Mutating a minibinder against TrpR YerC/YecD

The target is TrpR YerC/YecD from Coriobacteriia.

Target sequence: MTVAGEKNDELGRLLEALCSLETTEEARALLADLCTPREVEDLSQRLEVARMLAAGASYADVSRTTGASSTTVSRVSKCLNGEKGGYRMVLSRLGE

Starting binder: SLAERIQLAIDLQEEVKTIAEKNGFKTPADNAQFMIDFLKEIRAEDDITEEEAEIIEYLIEMGKKNLKKVKAAAKAKKASNQ

In silico complex, binder last:
């Protein structure tokens, strides 16, 4: 039942906190406390990269529009088409 | 070797680009060029990270799939012009 406990408990608590959020105001507050402004900007950028790629935008257009590096665009592309499905799931729920 | 994997990825994207350009497929050609430029940047690095190595493998698989797609599209375009 248990994993090697101390490190994995921290991730689990973060996941539960994220799942407890019900409004964008709550999400904004948590992100503001957990992250630096730059970290929030980076997260926002990755999601926008995923949205644009899923909508069929070219990689160059995505990079130019979002400011994301080639590494970031490629990493997001890999995740978007990968097994985890986090981007696909969220984008579907947001009507993308 | 890693150098060989990078070169394979580049070669696949170059072939995609060539076919796409020949047939006027602008987006596939532009995407192929973007990936070629990126792979050359990785190749020039002193130390390639584990994440970059995983991306290289992804780009090989994407290149193979895109090559099949552009070849099929080129064949279909040729057939429809008759």
């Amino acid at each position: 039942m248990t994993v090697a406990g101390e490190k994995n408990d921290e991730l689990g608590r973060l996941l539960e906190a994220l799942c407890s959020l019900e409004t964008t105001e709550e999400a904004r507050a948590l992100l503001a406390d957990l992250c630096t402004p730059r970290e929030v900007e980076d997260l926002s950028q990755r999601l926008e990269v995923a949205r644009m790629l899923a909508a069929g935008a070219s990689y160059a257009d995505v990079s130019r529009t979002t400011g994301a590096s080639s590494t970031t665009v490629s990493r997001v592309s890999k995740c978007l088409n990968g097994e985890k499905g986090g981007y696909r799931m969220v984008l579907s729920r947001l009507g993308e | 070797s890693l150098a060989e994997r990078i070169q394979l990825a580049i070669d696949l994207q170059e072939e995609v680009k060539t076919i796409a350009e020949k047939n006027g497929f602008k987006t596939p050609a532009d995407n192929a060029q973007f990936m070629i430029d990126f792979l050359k940047e990785i190749r020039a690095e002193d130390d390639i990270t584990e994440e970059e190595a995983e991306i290289i493998e992804y780009l090989i698989e994407m290149g193979k799939k895109n090559l099949k797609k552009v070849k099929a599209a080129a064949k279909a375009k040729k057939a429809s012009n008759q």

Every structure and binding outcome here is a computed prediction, and none has been measured in the laboratory.

What happens when the starting binder takes N31→Y and E54→S? N31, on its second helix, lies against target S58 and Y59 and hydrogen-bonds to the Y59 backbone. E54, on its third helix, grazes target K78.

Prediction: The pair is severely damaging, and the mutant finds no reliable position on the target. A bulky tyrosine probably cannot reproduce the backbone hydrogen bond of the compact asparagine, though either mutation could contribute.

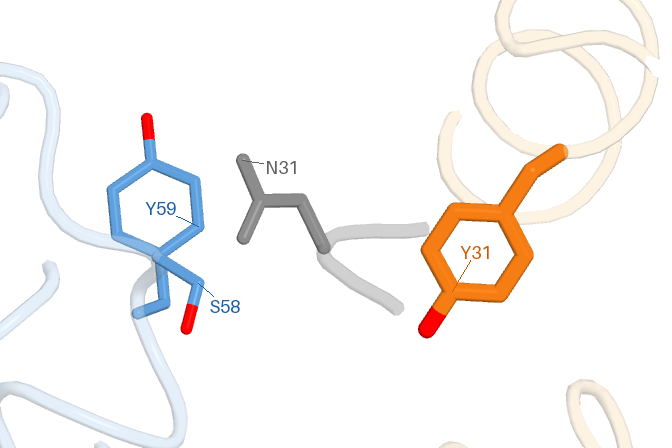
N31→Y overlaid on the earlier pose, with the old side chain gray, the new one orange, and target S58 and Y59 blue. Each close-up shows one of several predicted models, with close polar atoms joined by dashes; only those that persist from model to model count as bonds in the text.

How does the binder fare with F38→Q and Y58→N? Its F38 rests on target S70, T71 and S74. Its Y58 lies against target S77 and K78 and hydrogen-bonds to S77 and N81.

Prediction: This is a far poorer predicted binder, with no settled placement. Smaller, polar amides may cover too little of the target helix.

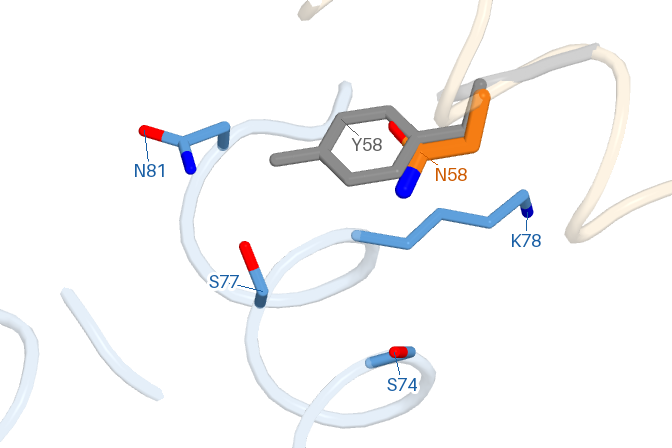
Y58→N overlaid on the earlier pose, near target S77, K78 and N81.

What about F34→H with Y58→S? Binder F34 nestles among target Y59, A60, S63 and S70, while binder Y58 meets target S77, K78 and N81.

Prediction: These mutations are very damaging, leaving the docking uncertain. Histidine keeps a ring but is more polar than phenylalanine, so burying it likely costs more, and serine lacks tyrosine's reach.

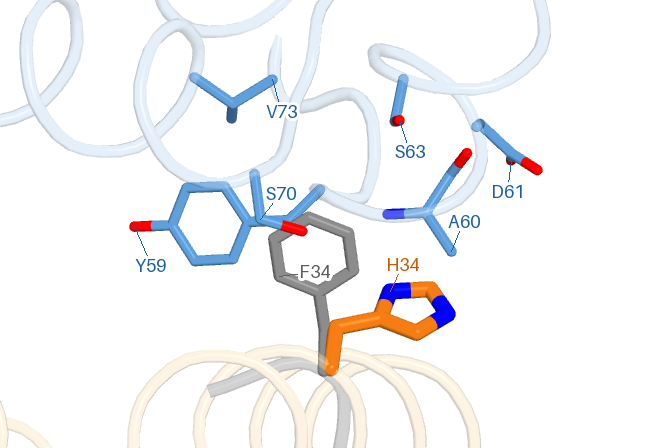
F34→H overlaid on the earlier pose, among target Y59, A60, S63 and S70.

What do two histidines, N31→H and Y58→H, do? They replace the binder's hydrogen-bonding partners for the target's Y59 backbone and for its S77 and N81.

Prediction: They are highly damaging, and no convincing complex forms. Histidine can make hydrogen bonds, but perhaps not with the geometry needed here.

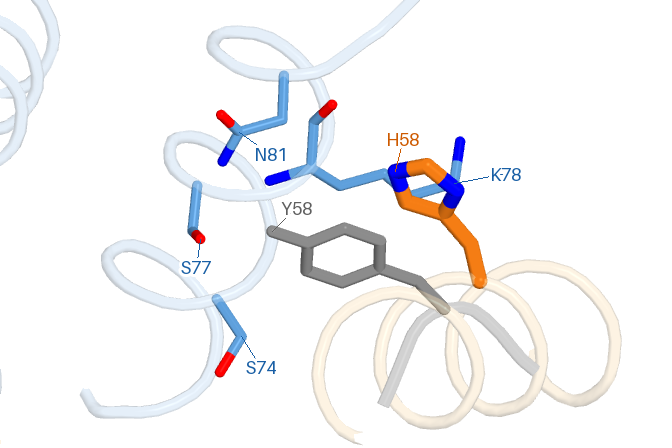
Y58→H overlaid on the earlier pose, beside target S77, K78 and N81.

What follows from D30→S and Y58→D? Binder D30 has no lasting contact with the target, whereas binder Y58 engages target S77, K78 and N81.

Prediction: The pair is advantageous, and this mutant becomes the running best, carrying both mutations forward. D58 gives up the tyrosine's hydrogen bonds but lies against target K78 and forms a salt bridge with it. S30 brushes target S58 and A60. Elsewhere, binder M35 gains contact with target S74, I55 with target T71, and M62 with target K78. Pairing a negative charge with the lysine is a plausible reason, although S30 may share the credit.

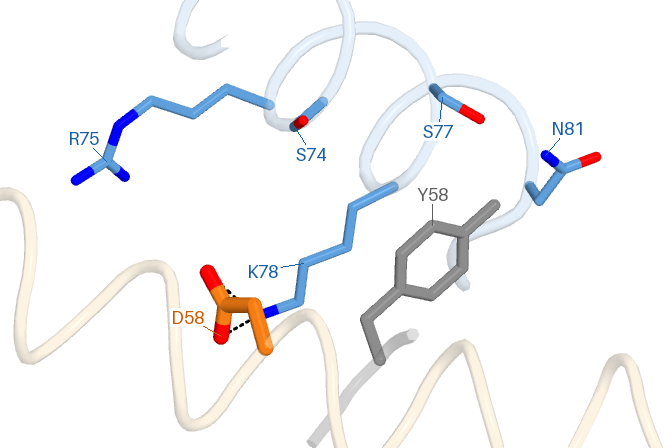
Y58→D beside target S77, K78 and N81.

How does this running best respond to I55→K and D58→P? Its I55 sits against target T71 and R75, and its D58 pairs with target K78.

Prediction: The mutant is a much poorer predicted binder and cannot be placed reliably. Lysine brings positive charge near target R75, while proline removes the acid and may distort the binder's third helix.

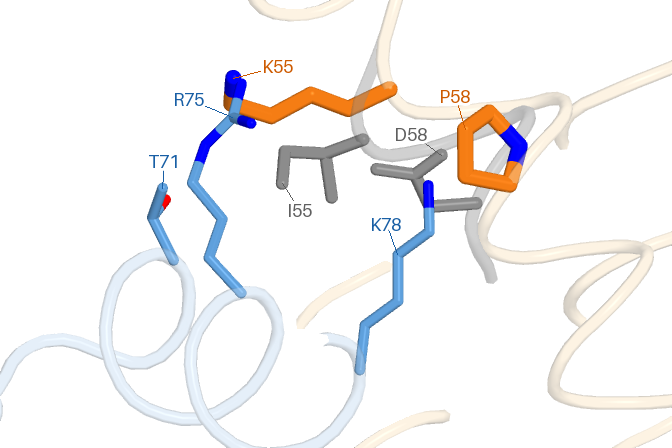
I55→K and D58→P overlaid on the earlier pose, with target T71, R75 and K78.

What if the mutations are M35→V and M62→Y? Binder M35 touches target Y59 and S74, and binder M62 leans on target K78.

Prediction: They are strongly damaging, with no clear binding position. Methionine is long and flexible, so a short, branched valine may fail to reach and a rigid tyrosine ring may fit badly.

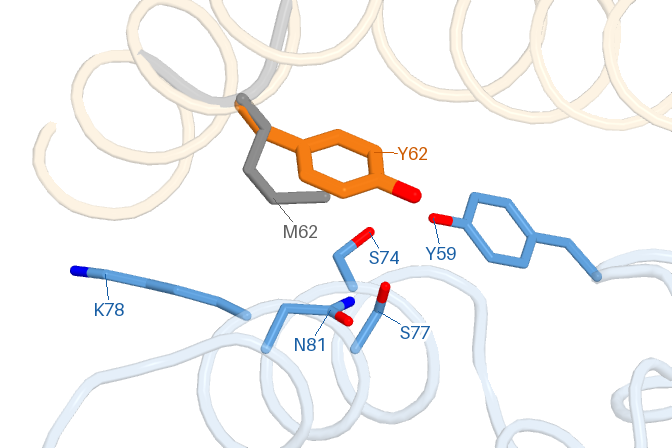
M62→Y overlaid on the earlier pose, near target S77, K78 and N81.

Where do F34→L and E51→M lead? Binder F34 contacts target Y59, A60, S63 and S70, and binder E51 forms a salt bridge with target R75.

Prediction: The result is a far poorer predicted binder with an unresolved placement. Leucine is nonpolar but has no flat aromatic face, and methionine cannot form a salt bridge. Either loss could matter.

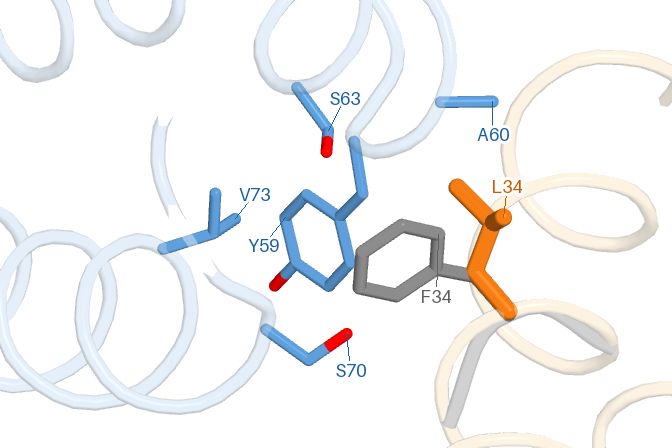
F34→L overlaid on the earlier pose, among target Y59, A60, S63 and S70.

What comes of F34→G with M35→Q? These neighbours on the binder's second helix both press against target Y59.

Prediction: This pair is very damaging, and no dependable complex emerges. Removing the ring and making its neighbour polar probably strips away the nonpolar cover for target Y59. Glycine can also loosen a helix.

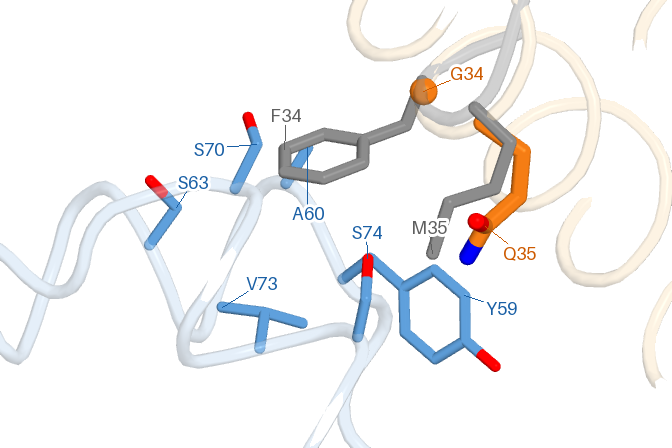
F34→G and M35→Q overlaid on the earlier pose, near target Y59, S70 and S74.

How about F34→K and F38→L? Both binder rings touch target S70, with F34 extending toward target Y59 and F38 toward target T71.

Prediction: The mutant is a much poorer predicted binder, without a trustworthy fit. Burying a charge at position 34 is a likely cost, though leucine's share cannot be separated.

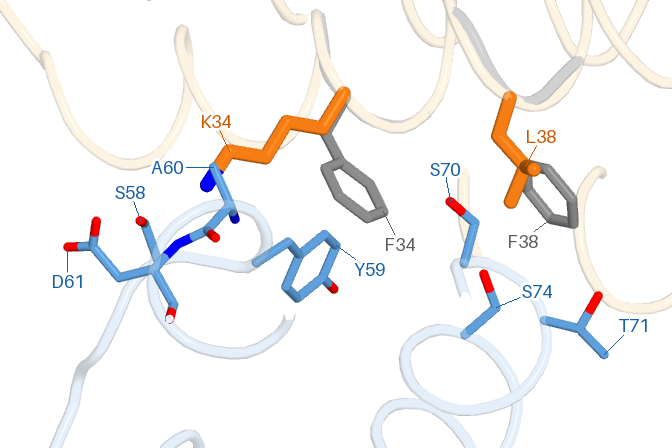
F34→K and F38→L overlaid on the earlier pose, with target Y59, A60, S70 and T71.

What is the effect of M35→V with F38→Y? Binder M35 lies on target Y59 and S74, and binder F38 on target S70 and T71.

Prediction: The effect is severely damaging, and the binding position becomes unclear. Valine has now appeared in two failing pairs, which casts suspicion on it, but tyrosine's added hydroxyl might also crowd the target helix.

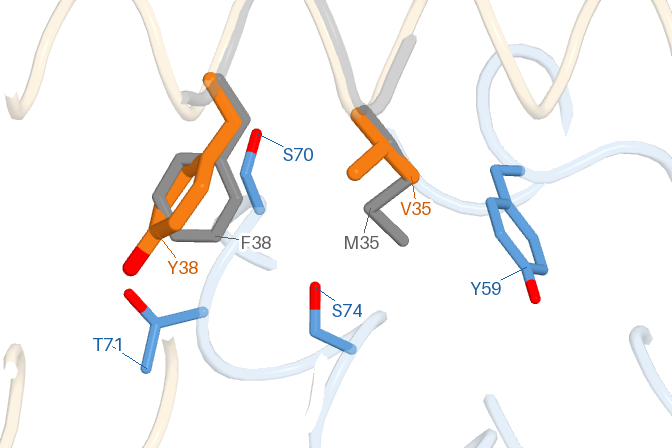
F38→Y and M35→V overlaid on the earlier pose, with target Y59, S70, T71 and S74.

What happens with F38→G and K65→Y? Binder F38 covers target S70 and T71, while binder K65 makes no consistent contact.

Prediction: The pair is damaging, though the mutant still docks. G38 only skims target S70, Y65 grazes target N81, and binder M62 loses its contact with target K78. Lost packing likely explains the decline, yet docking evidently does not require a ring at position 38.

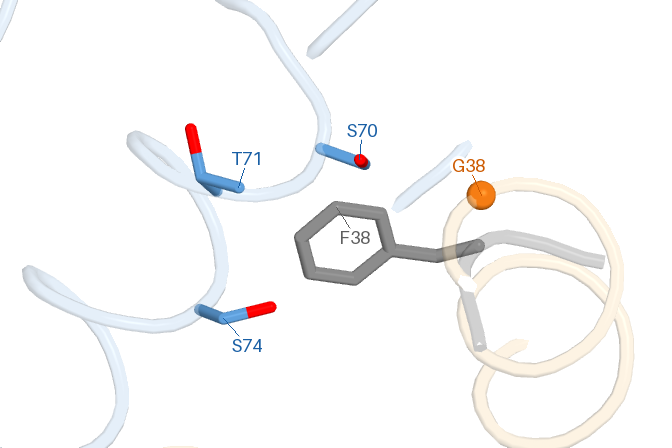
F38→G beside target S70, T71 and S74.

How do F34→I and D58→R play out? Binder F34 occupies the patch around target Y59, and binder D58 pairs with target K78.

Prediction: They give a far poorer predicted binder with no assured placement. Arginine may be repelled by the lysine, and branched isoleucine may fill the ring's space poorly.

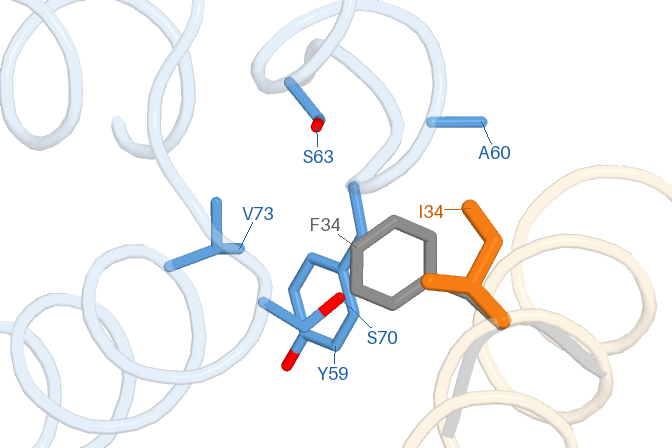
F34→I overlaid on the earlier pose, among target Y59, A60, S63 and S70.

What do two leucines, M35→L and F38→L, bring? The binder residues they replace together contact target Y59, S70, T71 and S74.

Prediction: They are highly damaging, and the modelled complex is unreliable. Both positions stay nonpolar, which suggests that reach and shape matter as well as oiliness.

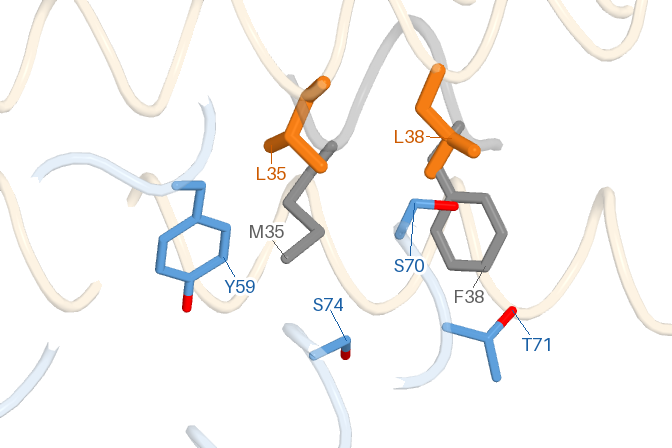
F38→L and M35→L with target Y59, S70, T71 and S74.

What if the binder takes E51→K and L59→F? Its E51 forms a salt bridge with target R75, and its L59 lightly touches target S74.

Prediction: This is a much poorer predicted binder, and its docking is in doubt. The charge reversal probably turns attraction into repulsion, and phenylalanine may be too large for its spot.

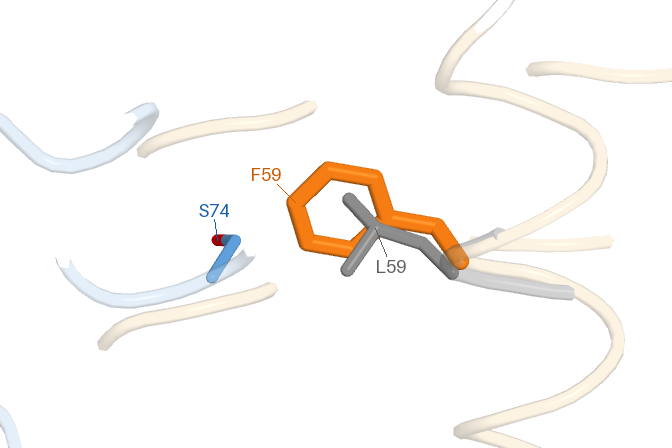
L59→F overlaid on the earlier pose, beside target S74.

And I55→Q with L59→K? On the binder's third helix, I55 rests against target T71 and R75, and L59 just reaches target S74.

Prediction: These mutations are severely damaging, with no well-defined complex. Glutamine may weaken nonpolar packing, while lysine adds positive charge near a target helix that already carries R75 and K78.

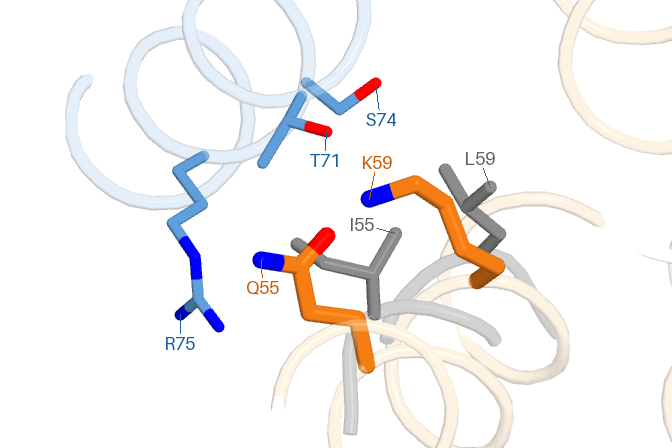
I55→Q and L59→K overlaid on the earlier pose, with target T71, S74 and R75.

What results from F38→S and D58→Y, which restores the starting tyrosine? Binder F38 lies on target S70 and T71, and binder D58 bridges to target K78.

Prediction: The pair is damaging, although a complex still forms. S38 touches target S70 and hydrogen-bonds to target S74, and Y58 recovers its bonds to target S77 and N81. Binder E41 also bonds to target S70, and binder E51 settles against target R75. However, the K78 salt bridge is gone, and binder T27, M35 and I55 lose contact with target S58, S74 and T71, respectively. The added hydrogen bonds apparently do not repay those losses.

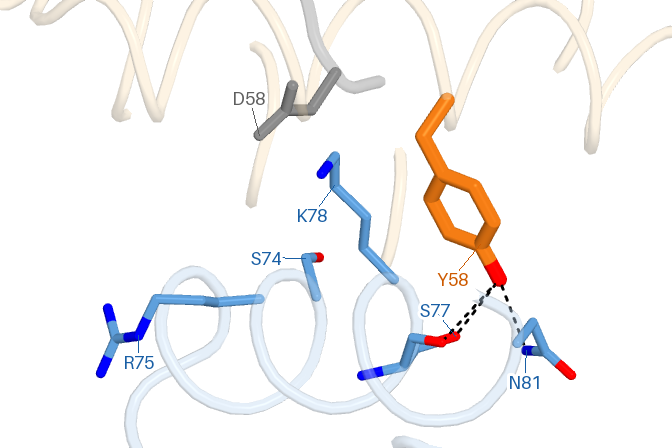
D58→Y beside target S77, K78 and N81.

How does the binder fare with F38→M and L59→N? Its F38 sits on target S70 and T71, and its L59 grazes target S74.

Prediction: This mutant is a better predicted binder and becomes the running best, keeping both mutations. M38 lies against target S70, T71 and now S74, while N59 still only brushes S74. Flexible methionine may follow the helix surface more closely than the ring does, but neither mutation is tested alone.

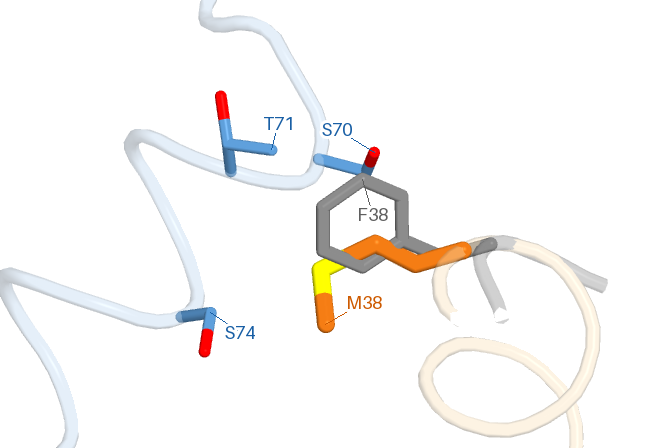
F38→M beside target S70, T71 and S74.

What do N31→R and I55→F do to this running best? Its N31 touches target Y59 and hydrogen-bonds to that residue's backbone, and its I55 meets target T71 and R75.

Prediction: They are very damaging, leaving no credible placement. Both replacements are larger and may crowd the interface, and arginine probably forfeits the backbone bond.

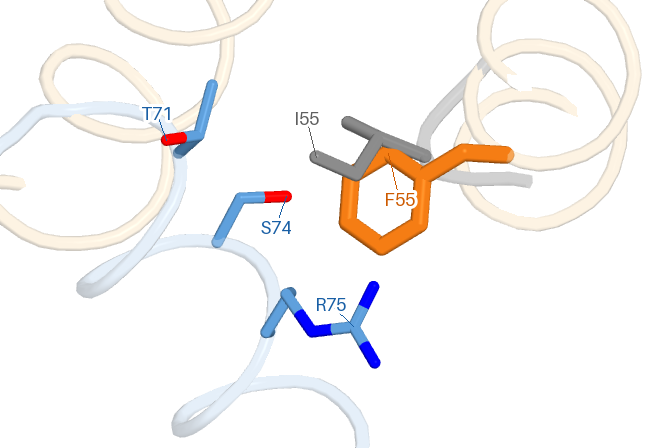
I55→F overlaid on the earlier pose, with target T71, S74 and R75.

The best design overall carries D30→S, F38→M, Y58→D and L59→N. It is a far better predicted binder than the start, and its interface is modelled with confidence.

Final binder: SLAERIQLAIDLQEEVKTIAEKNGFKTPASNAQFMIDMLKEIRAEDDITEEEAEIIEDNIEMGKKNLKKVKAAAKAKKASNQ

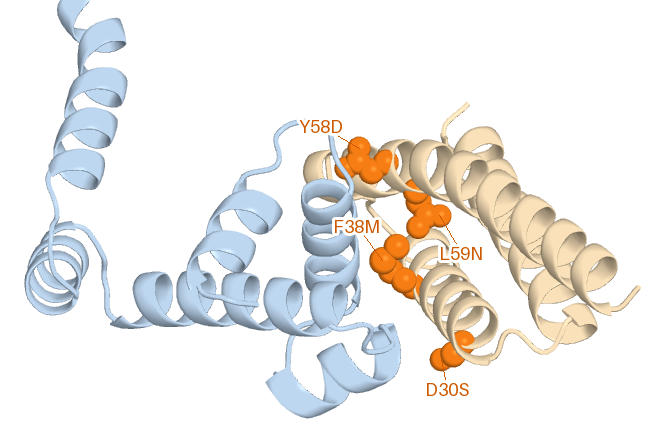
The final complex, with the target pale blue, the binder pale orange and the side chains that differ from the start as orange spheres.

Against this target, the predictions favor a second helix that fits closely around target Y59 and along target S70, T71 and S74. In the binder, that means asparagine at 31 for the backbone hydrogen bond, phenylalanine at 34, and flexible, nonpolar methionines at 35 and 38, with T27 resting on target S58.

On the third helix, they favor acids facing the target's positive charges, supported by nonpolar packing. In the final model, binder E51 and E54 form salt bridges with target R75, and binder D58 with target K78. Binder I55 lies against target T71 and R75, and binder M62 against target K78. Small polar residues are accommodated at binder positions 30 and 59, though their faint contacts reveal little about why.

The predictions disfavor positive charges at binder positions 51, 55, 58 and 59, bulkier residues at 31, replacing F34 or M35, and shrinking position 38 to glycine or serine. Because every mutant carries two mutations, each of these single-position preferences is an inference.